The target is mouse growth/differentiation factor 2.

Target sequence: STGASSHCQKTSLRVNFEDIGWDSWIIAPKEYDAYECKGGCFFPLADDVTPTKHAIVQTLVHLKFPTKVGKACCVPTKLSPISILYKDDMGVPTLKYHYEGMSVAECGCR

Starting binder sequence: GKEKAIALIDEIIAEVDKGASLKFLIRFGLKSLKEMEKELKNQRLKNLVRVVASYLKKGANSPKDIKKVFIRLKEIIEEEN

All structures and outcomes here were computed by a prediction model, not measured, and real binding may differ.

Trial 1, V51T/Y55M/K68W, was strongly disfavored by the calculation. On binder helix 3, V51 had rested against target A28, S83, I84 and L85, and Y55 against target I27, L85 and P93, while K68 on helix 4 grazed target V92. Afterward, the binder could not be placed reliably. A polar threonine and the loss of an aromatic ring may have suited this greasy patch poorly. The starting sequence remained the working design.

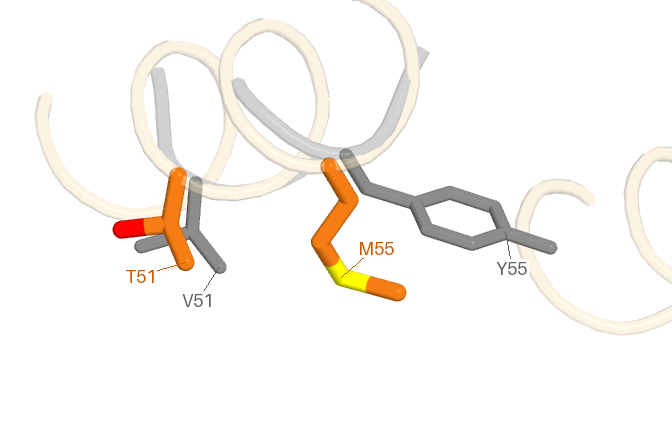
V51T/Y55M, with the old binder laid onto the new pose, old side chains gray and new ones orange; target residues, blue in close-ups, are too distant to be drawn here. In every panel, a dashed line is a polar contact in that particular model; the description keeps to bonds found in a majority of the models.

In trial 2, K68R/R72E/E80D ranked far lower. Binder R72 on helix 4 had lain against target L95, and binder loop residue E80 against target Y97, but the new pose was uncertain. Glutamate may have covered the leucine less well than arginine's long stem, although its effect was not isolated.

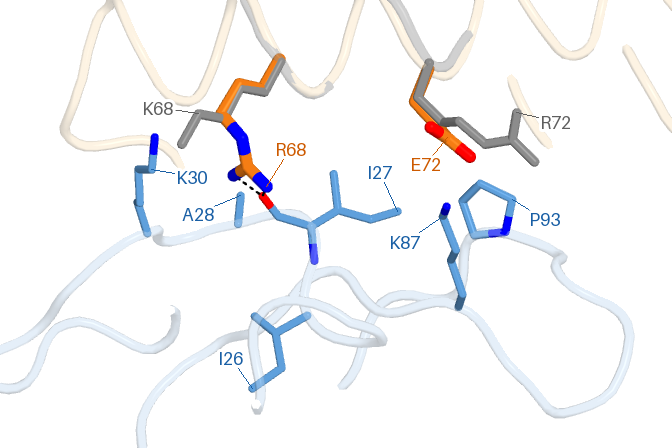
K68R/R72E, with the old binder laid onto the new pose, beside target I26, I27, A28, K30, K87 and P93.

With N42V/V69M/L73K in trial 3, predicted affinity decreased sharply. Binder loop residue N42 had only brushed target Y97, whereas V69 and L73 on helix 4 had met target L85 and L95, respectively. No dependable pose emerged, possibly because lysine brought a charge into a hydrophobic contact.

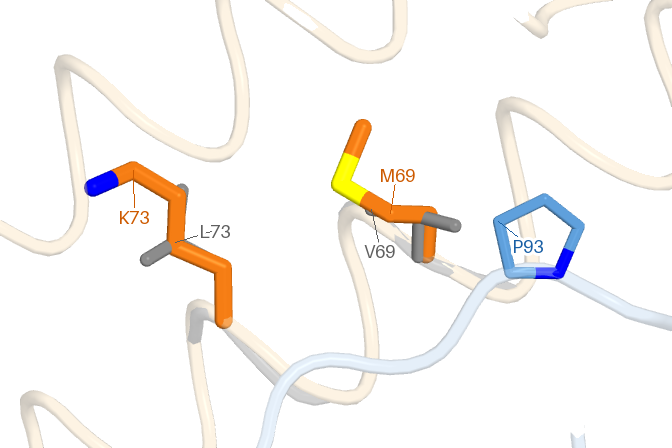
V69M/L73K near target P93, with the old binder laid onto the new pose.

Trial 4, R44V/Y55L/K58D, underperformed badly in silico. On binder helix 3, R44 had hydrogen-bonded to target S83, H98 and the Y97 backbone, and K58 had grazed target K30. Valine's side chain cannot form such bonds, and leucine lacks the broad ring of binder Y55. Either loss might explain why the pose became uncertain.

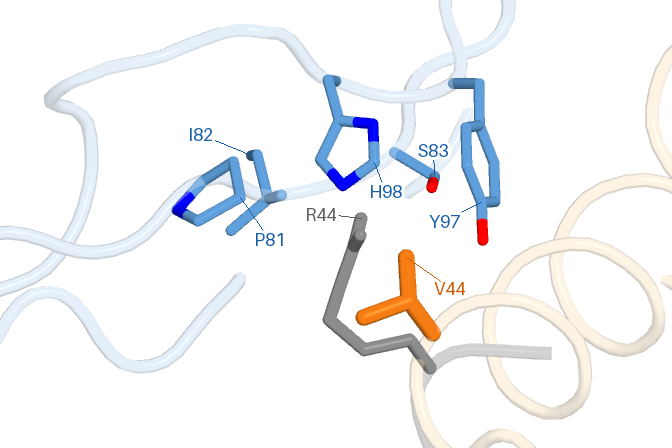
R44V with target P81, I82, S83, Y97 and H98.

R44M/L48M/I76W made the trial 5 design much less likely to bind, by the model. Binder L48 on helix 3 and I76 on helix 4 had both contacted target L95 and Y97, with L48 also reaching target S83. The model found no convincing placement, perhaps because bulky tryptophan and flexible methionine disturbed that shared fit.

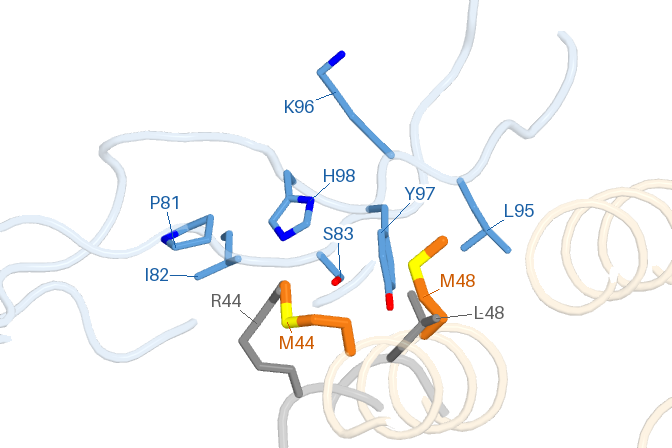
R44M/L48M with target residues including S83, L95, Y97 and H98.

Trial 6 introduced L48W/K68M/R72M and ranked far lower. The replacements altered two binder residues that had touched target L95, namely L48 and R72, and left no trustworthy pose. Added hydrophobicity was not enough here, and tryptophan may have been too large for the leucine's space.

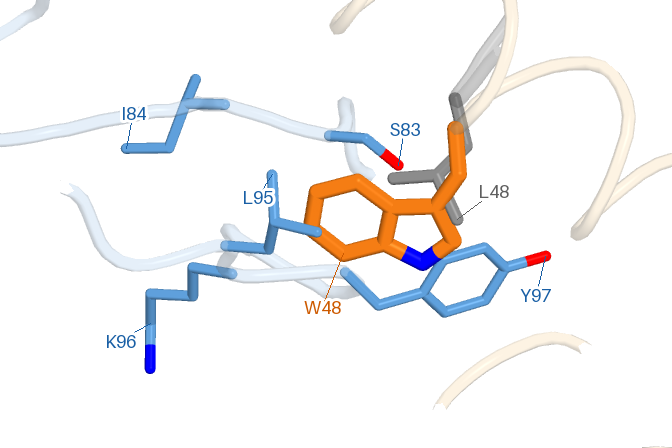
L48W with target S83, I84, L95, K96 and Y97.

In trial 7, L48Y/S54D/I76R was disfavored by the calculation. Binder Y48, D54 and R76 formed hydrogen bonds to the target backbone at Y97, K30 and L95, respectively. However, the pose shifted, position 48 left target S83, and binder R44 lost its hydrogen bonds. The new contacts apparently did not repay that rearrangement, and the working design was still the starting sequence.

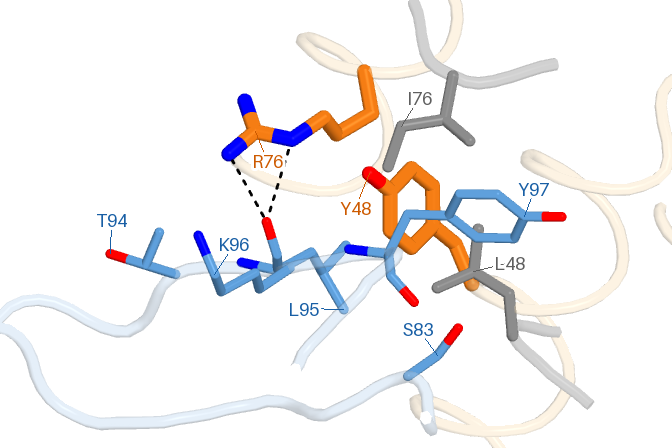
L48Y/I76R with target S83, T94, L95, K96 and Y97.

With R27K/R44E/S54E in trial 8, predicted affinity increased. On binder helix 3, S54 had scarcely reached target A28, but E54 lay against target A28 and P29 and hydrogen-bonded to the K30 backbone. Binder E44 kept contact with target Y97 and a hydrogen bond to H98, giving up arginine's other bonds. Position 27 on helix 2 made no lasting contact either way. Glutamate's longer reach at 54 plausibly helped, though the credit could not be divided. All three replacements entered the working design.

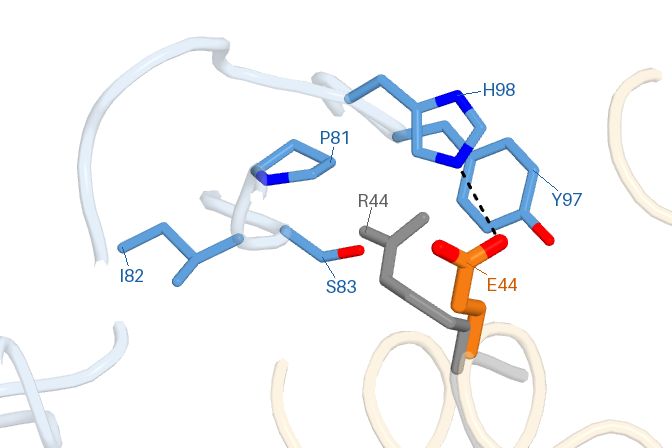
R44E with target P81, I82, S83, Y97 and H98.

Trial 9, L45V/K58E/R72V, ranked far below the new working design. Binder L45 on helix 3 had leaned on target Y97, R72 had covered target L95, and K58 had skimmed target K30. The pose became unreliable, perhaps because the shorter valines could not span those gaps.

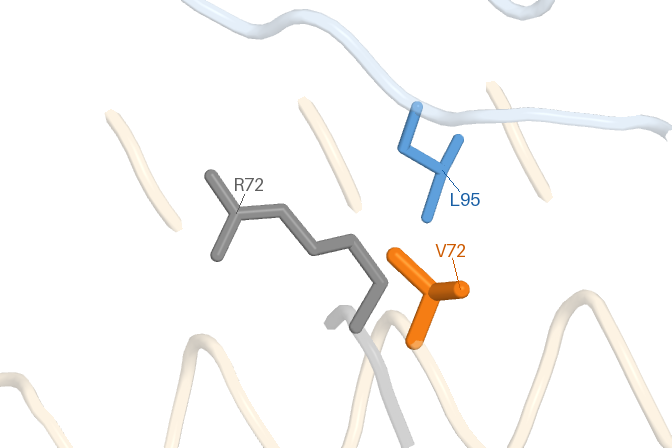
R72V beside target L95.

L45K/R50A/K68T, in trial 10, underperformed in silico. Binder K45 still met target Y97, T68 brushed target V92 and P93, and position 50 on helix 3 stayed without a stable contact. Elsewhere, binder R72 gained a hydrogen bond to the target L95 backbone, while binder V51 lost target L85. That loss, or the new charge at 45, may have been the cost.

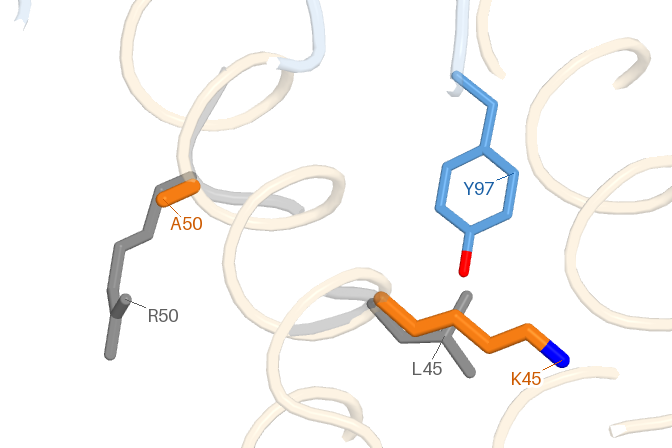
L45K/R50A with target Y97.

Trial 11 made N42F/L48N/V52I, which the calculation heavily disfavored. Binder V52 on helix 3 had joined L48 against target L95, and the variant had no credible pose. Asparagine is close to leucine in size but polar, so it may have weakened this hydrophobic cluster. The added bulk at 42 and 52 could also have mattered.

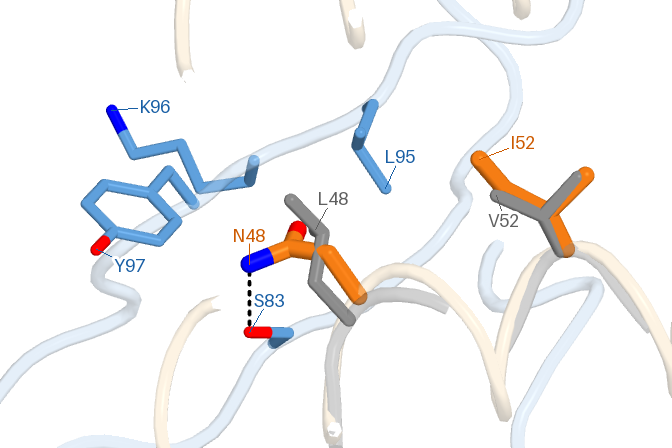
L48N/V52I with target S83, L95, K96 and Y97.

In trial 12, K34A/N42K/E80D ranked slightly higher. Binder D80 touched and hydrogen-bonded to target Y97, as E80 had in the working design. Binder position 42 still only grazed that tyrosine, and position 34 on helix 2 stayed off the interface. The contacts did not explain the small gain, but all three replacements were carried forward.

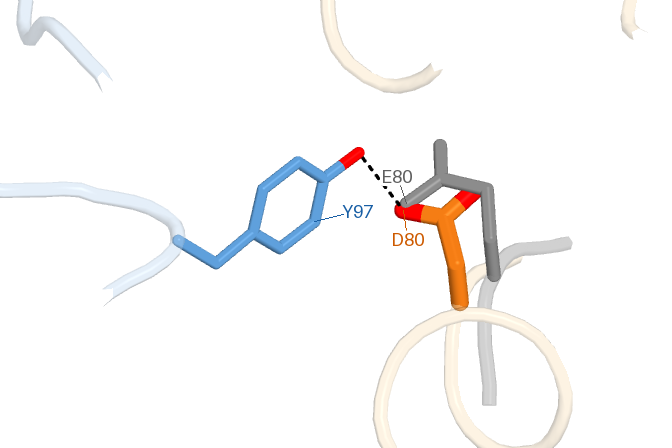
E80D beside target Y97.

After K42M/L73P/I76S in trial 13, predicted affinity decreased steeply. Binder L73 and I76 had both covered target L95, with I76 also against target Y97, and the new placement was doubtful. Proline tends to break helices and serine offers little nonpolar surface, so both may have undermined this face of helix 4.

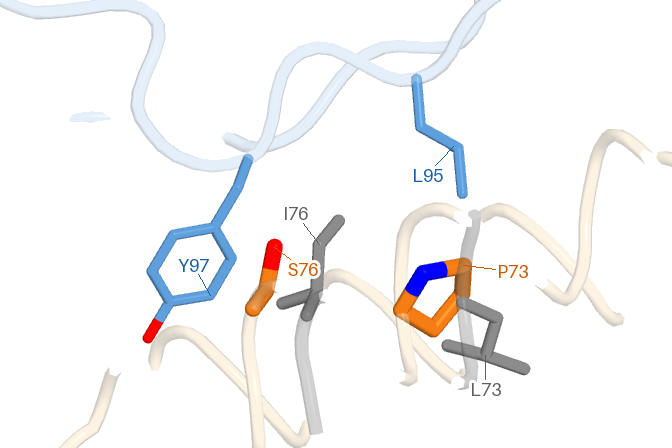
L73P/I76S with target L95 and Y97.

Trial 14, K4R/K68R/E78K, ranked about level with the working design and was not kept. Binder R68 brushed target V92 just as lysine had, and positions 4 on helix 1 and 78 on helix 4 made no persistent contact. This suggested that K68R was not the main problem in trial 2.

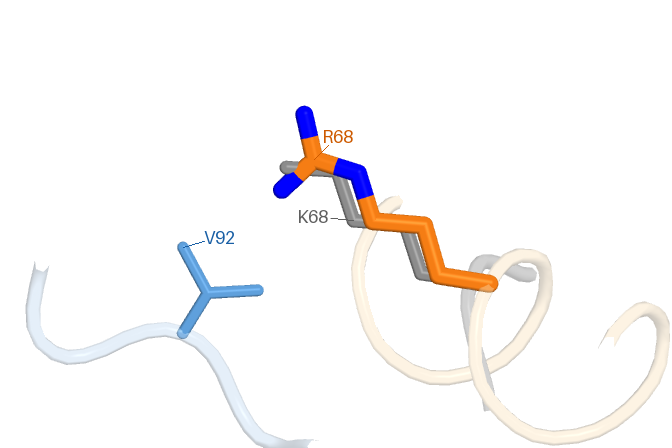
K68R beside target V92.

E3K/K4R/K41E left predicted affinity essentially unchanged in trial 15. These binder positions, on helix 1 and a loop, had no stable target contact before or after. Binder V69 gained contacts with target P93 and L95 without evident benefit, and the working design stood.

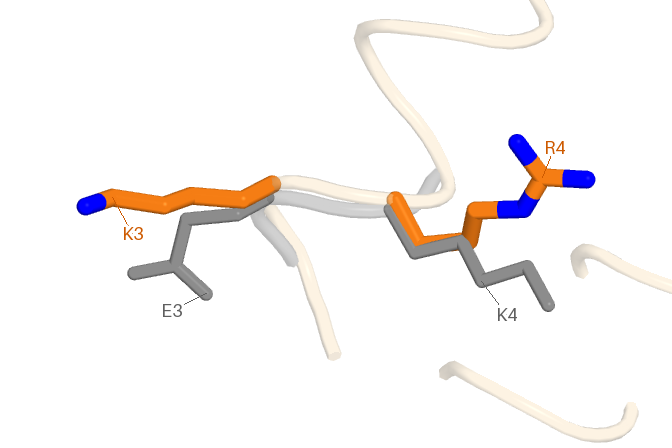
E3K/K4R, with no target residue close enough to be drawn.

Trial 16, E3K/K57A/K58N, was slightly favored by the calculation. Binder N58 skimmed target K30 as lysine had, while positions 3 and 57, the latter on helix 3, remained off the interface. The contacts offered no clear cause, though removing positive charge near target K30 may have eased repulsion. All three replacements joined the working design.

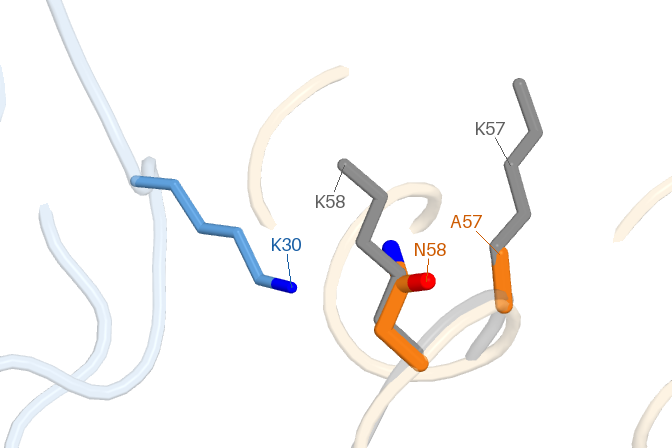
K57A/K58N with target K30.

In trial 17, E35R/M36I/K68R performed about the same in silico and was not adopted. Binder positions 35 and 36 on helix 2 did not engage the target steadily in either form, and R68 again made only glancing contact with target V92.

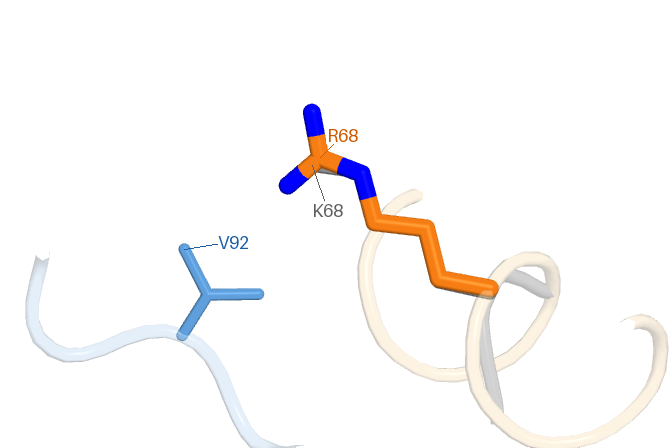
K68R with target V92.

With V51L/D65S/L73H, the trial 18 design was far less likely to bind, by the model. Binder L51 kept valine's partners and added target P29, while S65 and H73 on helix 4 still met target P93 and L95, respectively. Binder K68 and V69 gained contacts, but L48 lost target S83 and E54 lost target P29. The larger leucine may have crowded its neighbors, or polar histidine may have matched target L95 poorly.

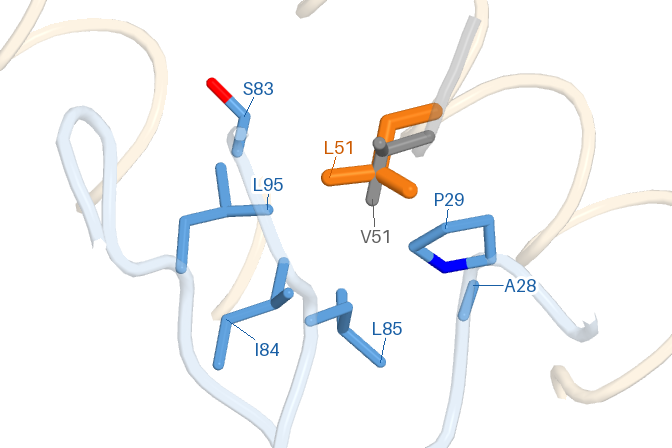
V51L with target A28, P29, S83, I84, L85 and L95.

The best design overall was the working design from trial 16, carrying E3K/R27K/K34A/N42K/R44E/S54E/K57A/K58N/E80D. It ranked far higher than the start, and its interface was predicted with confidence.

Final binder sequence: GKKKAIALIDEIIAEVDKGASLKFLIKFGLKSLAEMEKELKKQELKNLVRVVAEYLANGANSPKDIKKVFIRLKEIIEEDN

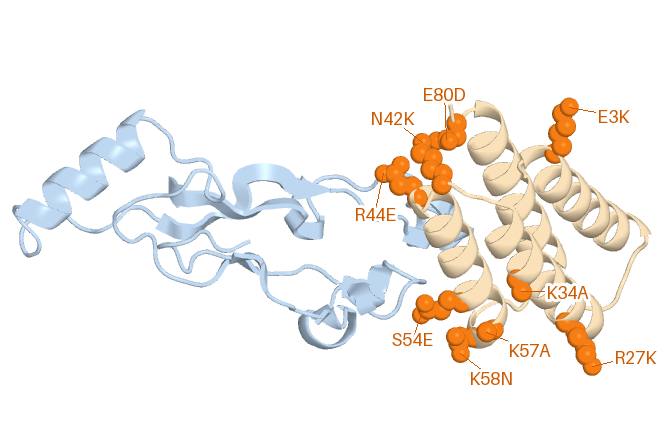
The whole final complex, with the target pale blue, the binder pale orange and side chains that differ from the start as orange spheres.

The predictions favored a binder whose helices 3 and 4 kept a closely fitted, largely hydrophobic face. Binder L45, L48, V52, L73 and I76, together with the long side chain of R72, covered target L95 and Y97. Small V51, aromatic Y55 and V69 covered the patch around target L85, with binder D65 against target P93. Around this core, the favored design used acidic side chains as hydrogen-bond partners: binder E44 for target H98, E54 for the target K30 backbone, and D80 for target Y97. A neutral residue at binder position 58 was also compatible with a higher rank.

The predictions disfavored every combination that enlarged, shortened or added polarity to the binder's hydrophobic contact residues, including one that put proline into helix 4. Because replacements always came in groups, these preferences remain inferences for any single position. Overall, the calculation favored preserving the core and adjusting polar contacts and charge around it.